User: The target is a DUF192 domain-containing protein.

Target sequence: MTVEITKADGTTCEVCLWLADSAEERGQGLMGVTDLGTAAGMAFVFEQPTNGSFYMFQTVTPLSIGWFAPGGALVSTADMAPCESDDSSQCEQFPAGAEFDLAIEVFRGDLAAVGIEPGVSARVIEGTEAAACPAASTL

Starting minibinder: SRYEKMMENMPEFMKEAKELYKKMKEELGMSEEEIKKELQKEMAKFPSKFGFGHFVPNLHEMVQQ

This is the structural model for those sequences.
């Protein structure tokens, strides 16, 4: 899928992402993933705003994440280290700090490369407008 | 699958979470802020309990639905 990132100065870039838009896909996320293939990361899409949290349980690659509010404004970002424990209660919890309906995960340090920086907004580009991206699939 | 096993156990998990919410609010007189923190501790056990959970919904929100 494709997301359009709009910077504060009005310039835009498009990002190709794997899609997680079901409870199963969002629960799986990037657990065990070391290679994103042709996508820059994963978009987590929600039908309703949420205050849920991300965990790095069984997630072996360092990630960075950006959370986006309804309407597309960037809420916050975090760098997330793999959790070393078999017990997820020992793992750090990563909340956005506010409601969000879109989150974008990339490999650690790649937020700037996909245009995510303070003051940006994001818009999901749907249907045939998403040219040049790999077909969306579940991981 | 791990997701299917999680979904088979979800009704009992939610029943227990709702019972815990009622106890904290009605018996212990805890504030919603205190309850939210305690429910998040329970939810932190979720990924390893089910072997599944990169994103985990907010349990405080779920028990009020």
């Amino acid at each position: 899928m494709t997301v359009e990132i709009t910077k504060a100065d009005g310039t835009t870039c498009e990002v190709c992402l794997w899609l997680a838009d079901s409870a199963e896909e969002r629960g799986q996320g990037l657990m065990g993933v070391t290679d994103l293939g042709t996508a820059a990361g994963m978009a987590f899409v929600f039908e309703q705003p949420t205050n849920g949290s991300f965990y790095m349980f069984q997630t072996v690659t360092p990630l960075s994440i950006g959370w986006f509010a309804p309407g597309g404004a960037l809420v916050s970002t975090a760098d997330m280290a793999p959790c070393e424990s078999d017990d997820s209660s020992q793992c750090e919890q990563f909340p956005a700090g506010a409601e969000f309906d879109l989150a974008i995960e990339v490999f650690r340090g790649d937020l700037a490369a996909v245009g995510i920086e303070p003051g940006v907004s994001a818009r999901v580009i749907e249907g045939t407008e998403a040219a040049a991206c790999p077909a969306a699939s579940t991981l | 699958s791990r997701y299917e096993k999680m979904m088979e156990n979800m009704p009992e998990f939610m029943k227990e979470a709702k019972e815990l919410y009622k106890k904290m609010k009605e018996e212990l007189g805890m504030s919603e802020e205190e309850i939210k923190k305690e429910l998040q501790k329970e939810m932190a056990k979720f990924p390893s309990k089910f072997g599944f959970g990169h994103f985990v919904p907010n349990l405080h929100e779920m028990v009020q639905q």

All structures and binding outcomes here are computed predictions, not measurements.

What does P47->R do in the binder's second helix?

Expert: This mutant comes out ahead in the prediction and becomes the current lead. Binder P47 rests against target Y55, F57 and S88, whereas R47 only grazes target A23 and G27. Binder G53 gains a backbone hydrogen bond to target S88, but three other binder residues lose hydrogen bonds. The contacts do not clearly explain the gain; removing a proline may let the helix settle better.

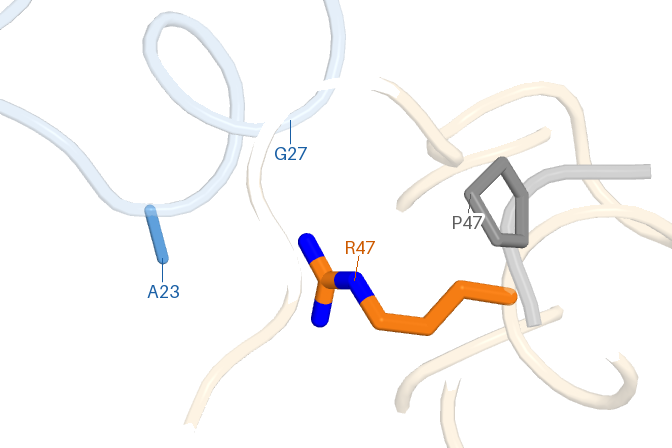
P47->R near target A23 and G27, with the old binder laid onto the new pose, the old side chain gray, the new one orange and target residues blue. In every panel, a dashed line is a polar contact in that particular model; the discussion ignores those that don't recur across predictions.

User: What about A44->Y, G51->F and N58->Y together?

Expert: Predicted binding is far weaker, so the current lead stays. In the lead, binder A44 sits against target Y55, S88 and S89, binder G51 skims target G27, M31 and F57, and binder N58 touches target N51. The mutant cannot be placed reliably. Three new rings may crowd the interface, but no single substitution can be blamed.

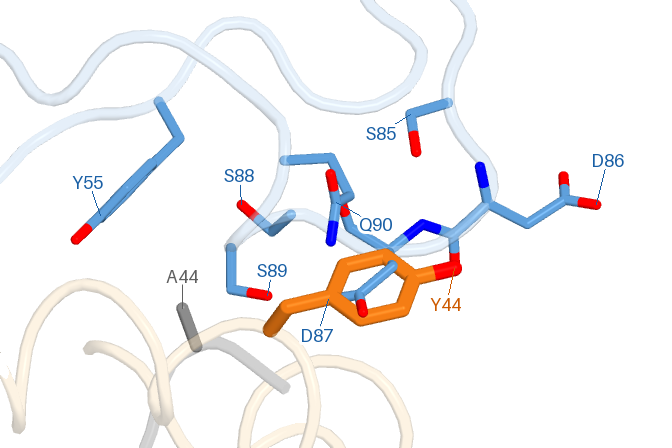
A44->Y laid onto the earlier pose, near target Y55, S88 and S89.

User: How does F50->Y fare?

Expert: It falls far behind in the prediction and is dropped. Binder F50, in the second helix, has no consistent target contact, and the mutant has no dependable bound structure. The added hydroxyl might disturb the binder's own packing, though the contacts offer no explanation.

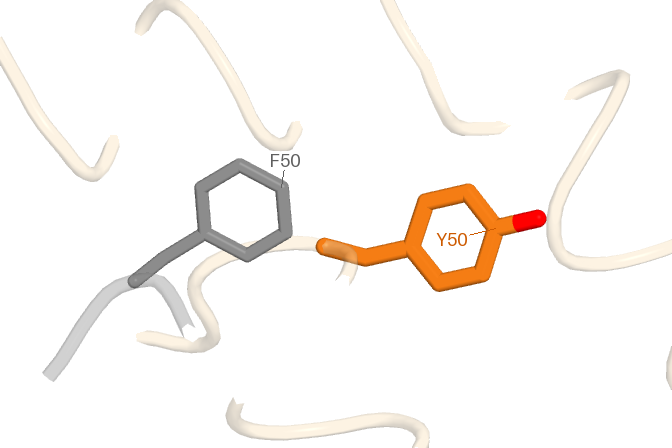
F50->Y laid onto the earlier pose, with no target residue close enough to draw.

User: And Y3->N with G53->W and P57->W?

Expert: Predicted binding is much weaker, and none is kept. In the current lead, Y3 in the first helix lies against target A23 and E24. In the binder's loop, G53 forms a backbone hydrogen bond with target G27, and P57 brushes target G52. The mutant's placement is too uncertain to read, and the three effects cannot be separated.

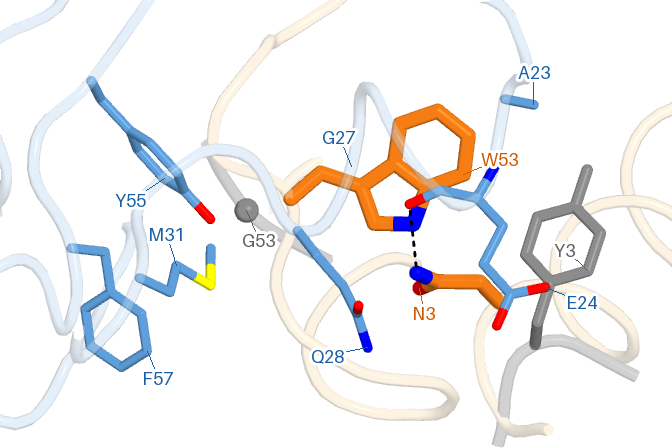
G53->W and Y3->N, with target residues including A23, E24, G27 and M31.

User: What happens with S48->E?

Expert: The mutant comes out far behind in the prediction, so serine stays. Binder S48, in the second helix, touches target F57 and D87 and hydrogen bonds to the backbone of target S88. Glutamate keeps that bond and adds another to the same residue, but brings a negative charge close to target D87. Repulsion probably outweighs the extra bond.

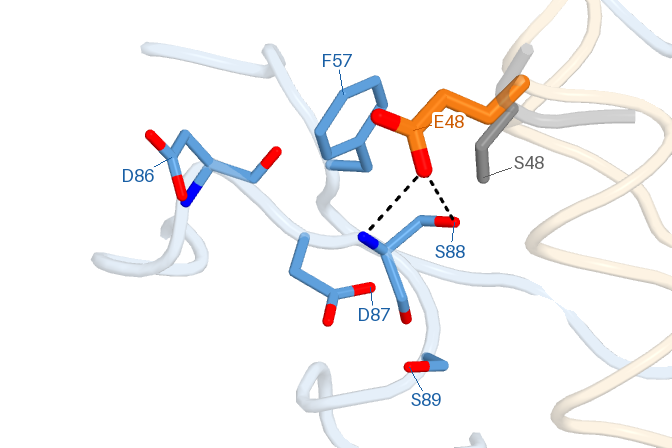
S48->E beside target F57, D87 and S88.

User: What do K5->E, L20->K and A44->I do together?

Expert: Predicted binding is stronger, and all three enter the current lead. Binder positions 5 and 20, in the first helix, have no lasting target contact before or after. Binder I44 keeps alanine's contacts with target Y55 and S88 and gives up S89. Elsewhere, binder Q40 reaches target Q93 and binder F55 reaches target T50. Binder S48 leaves target D87 and moves its hydrogen bond from the backbone of target S88 to the side chain, while binder G53 loses its bond to that serine. Isoleucine may cover the target's tyrosine ring better, but its share of the gain is not isolated.

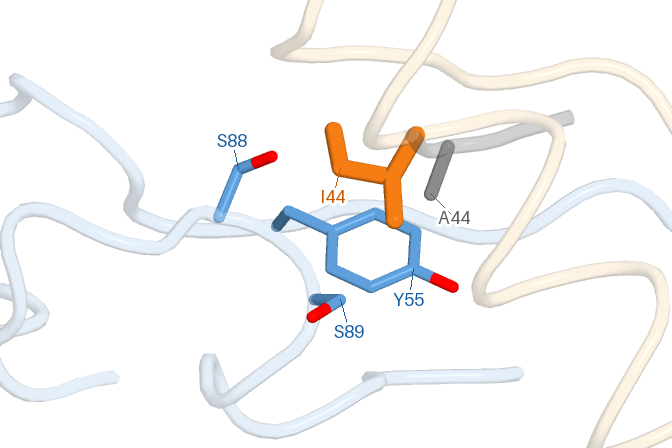
A44->I with target Y55, S88 and S89.

User: How about G51->Y?

Expert: It lands far behind in the prediction and is set aside. Binder G51 lies in the loop, in slight contact with target G27, Q28 and M31, and with tyrosine no trustworthy pose emerges. The loop may need glycine's small size or backbone freedom here.

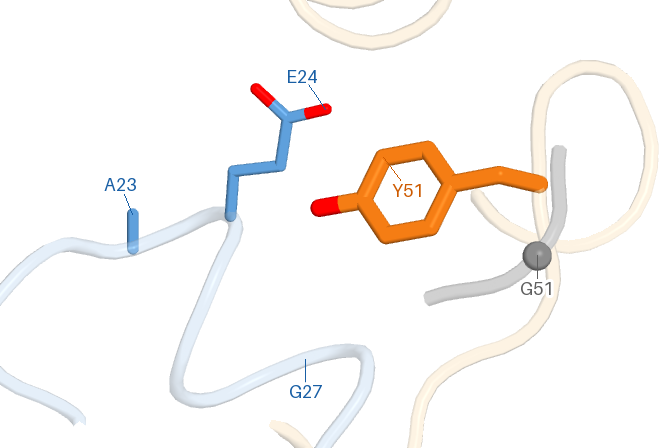
G51->Y near target A23, E24 and G27.

User: What does G53->I change?

Expert: Predicted binding is about the same, so the current lead stands. Isoleucine keeps glycine's backbone hydrogen bond with target G27 and adds packing against target M31 and F57. However, binder S48 loses touch with target F57, and binder Q40 with target Q93, so gains and losses may cancel.

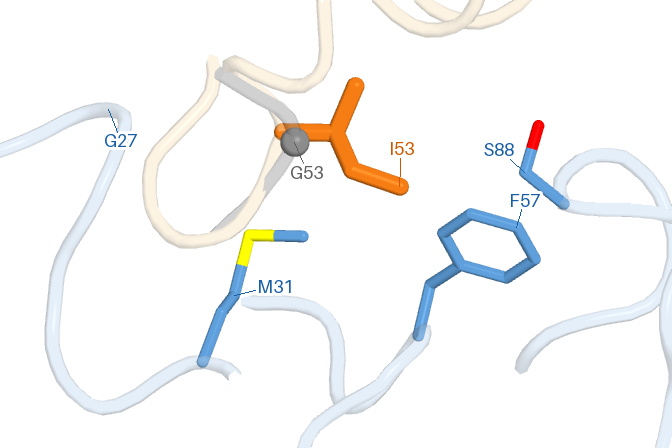
G53->I with target G27, M31, F57 and S88.

User: And G53->N?

Expert: This one comes out ahead in the prediction and is now the current lead. Binder N53 retains the backbone bond with target G27, leans on target M31 and adds a hydrogen bond to the backbone of target F57. Binder H54 also gains packing against target T59, while binder Q40 leaves target Q93. A compact amide seems to suit this spot, reaching a backbone partner that isoleucine's side chain cannot bond with.

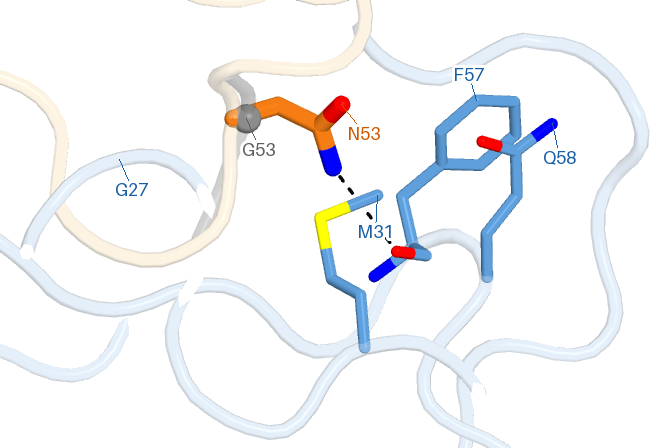
G53->N among target G27, M31, F57 and Q58.

User: What comes of N58->D?

Expert: The prediction is about level, and asparagine is retained. Binder N58, in the loop, touches and hydrogen bonds to target N51, whereas aspartate only skims target N51 and G52. That bond appears to contribute little.

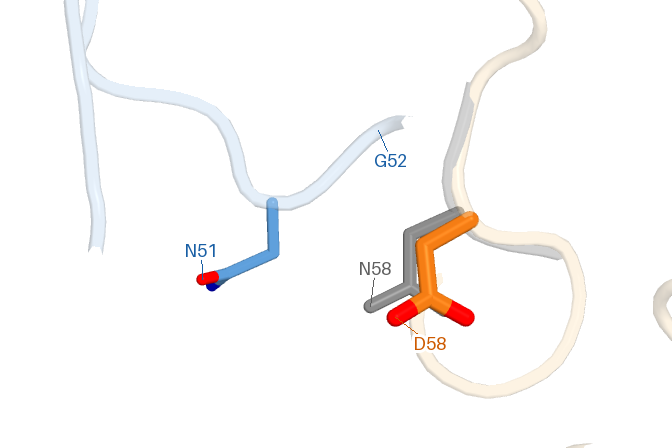
N58->D next to target N51 and G52.

User: How does P57->Y compare?

Expert: Predicted binding is far weaker, so proline stays. Binder P57 hardly meets target G52, while tyrosine makes a hydrogen bond to target R26. But binder N53 trades its bond to target F57 for packing, binder S48 leaves that same residue, and binder H54 loses packing against target T59. Proline's rigidity may hold the loop in a shape worth more than the new bond.

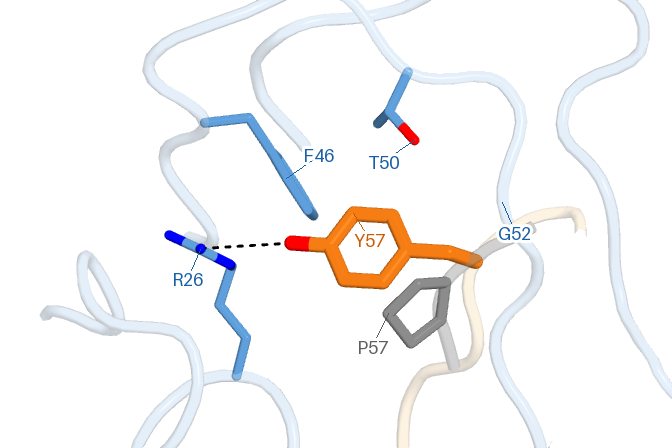
P57->Y with target R26, F46, T50 and G52.

User: What about N53->W?

Expert: It comes out far behind in the prediction and is not carried forward. Tryptophan preserves asparagine's hydrogen bonds and its contact with target M31, and adds packing against target F57 and Q58. Next door, however, binder H54 loses its contact with target M31 and both its packing and its hydrogen bond with target T59. The large ring probably gains its contacts by unsettling that histidine.

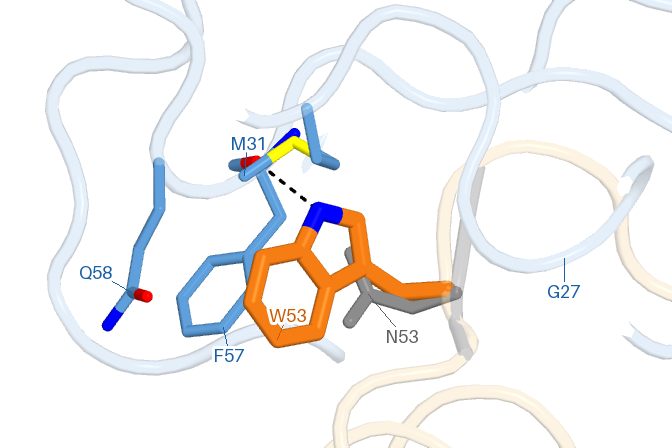
N53->W among target G27, M31, F57 and Q58.

User: What is the effect of I44->L?

Expert: Predicted binding is essentially unchanged, and the current lead keeps isoleucine. Both side chains lie against target Y55 and S88. Binder Q40 gains a hydrogen bond to target Y55, while binder N53 swaps its bond to target F57 for packing and binder H54 loses packing with target T59. Either aliphatic side chain seems to serve.

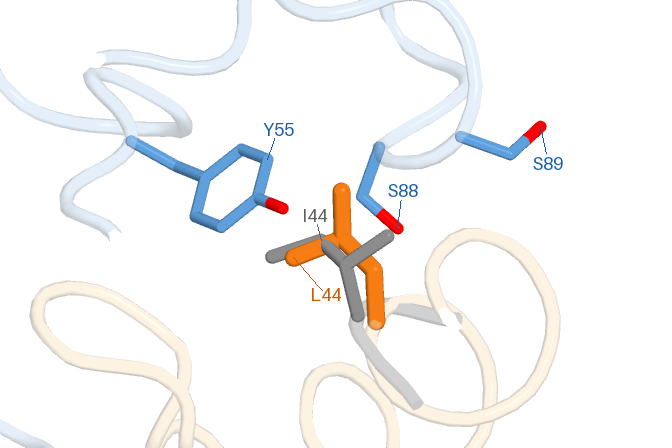
I44->L beside target Y55, S88 and S89.

User: And V56->S?

Expert: Much weaker binding is predicted, so valine remains. Both residues pair their backbone with target S53 and touch target Y55, but serine offers that ring much less nonpolar surface. Despite new contacts elsewhere with target Q93 and Y55, binder N53 loses its bond to target F57, and binder H54 loses packing with target M31 and T59. Branched valine favors an extended backbone, which may keep this loop aligned.

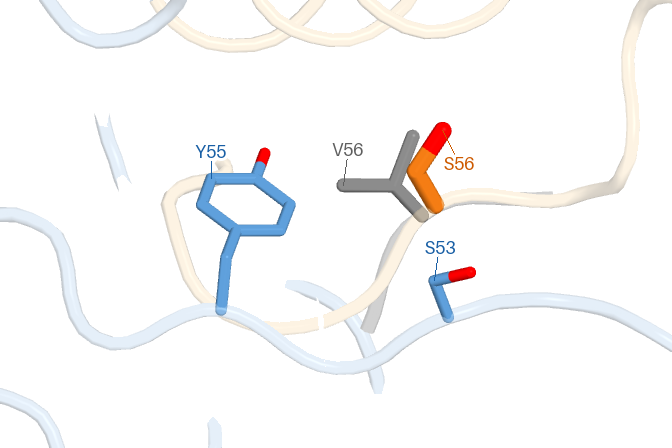
V56->S with target S53 and Y55.

User: How does K45->R do?

Expert: It roughly ties with the current lead in the prediction and is not adopted. Binder K45, in the second helix, just brushes target S88. Arginine hydrogen bonds to target S89, and binder N53 adds packing against target F57. Competition from water may leave the new bond with little net value.

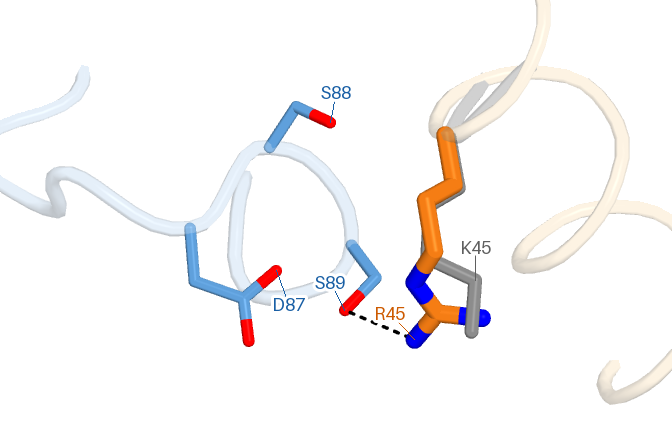
K45->R near target D87, S88 and S89.

User: What does G51->W do?

Expert: Predicted binding is far weaker, and glycine is kept. Tryptophan makes the same glancing contacts with target G27, Q28 and M31, plus one with Q58, so the contacts do not explain the loss. Together with the tyrosine result, it suggests that the binder's loop tolerates a large ring poorly here.

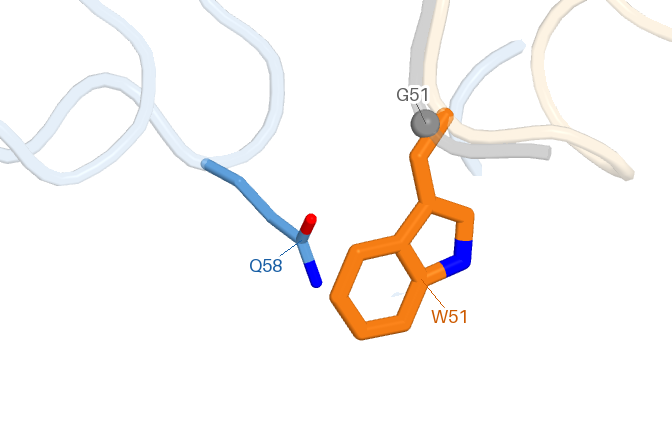
G51->W near target Q58.

User: How about K41->R?

Expert: The mutant comes out about even in the prediction, leaving the current lead in place. Binder K41, in the second helix, rests against target S89, and arginine touches it only lightly. The charge is conserved, and that contact seems to matter little.

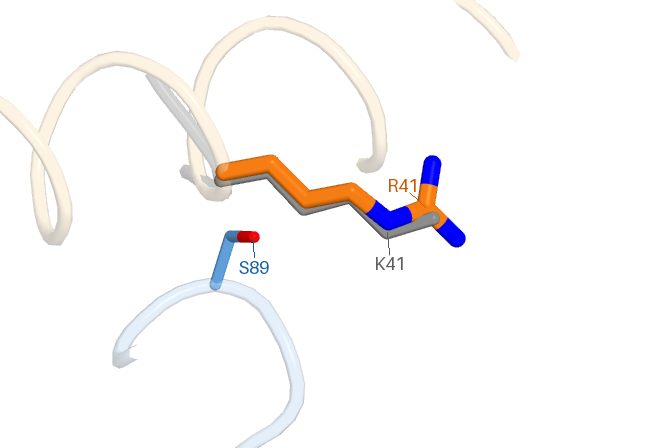
K41->R beside target S89.

User: Which design is best overall, and what does this target want from a binder?

Expert: The best design carries K5->E, L20->K, A44->I, P47->R and G53->N, and its predicted binding is far stronger than the starting design's, with a confidently modelled interface.

Final sequence: SRYEEMMENMPEFMKEAKEKYKKMKEELGMSEEEIKKELQKEMIKFRSKFGFNHFVPNLHEMVQQ

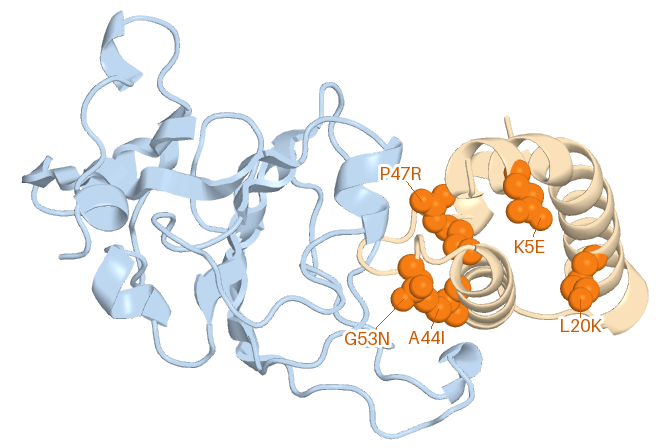
The whole final complex, with the target pale blue, the binder pale orange and side chains that differ from the start as orange spheres.

The predictions favor an interface carried by binder loop residues 52 to 56, whose backbone hydrogen bonds to target R26, G27, S53 and Y55. Binder F52 covers target E24, G27 and Q28, binder H54 bonds to target T59 and E105, and binder F55 nestles among target F46, F54 and F100. No mutant changes these three, so the case for their rings rests on contacts alone.

Around them, the predictions favor a compact hydrogen-bonding asparagine at binder position 53, nonpolar valine at 56, glycine at 51 and proline at 57. In the second helix, they favor isoleucine or leucine at 44 against target Y55, arginine over proline at 47, a small neutral serine at 48 and phenylalanine over tyrosine at 50. They disfavor negative charge beside target D87 and large aromatic side chains at binder positions 51, 53 and 57, where even added contacts can accompany weaker predicted binding.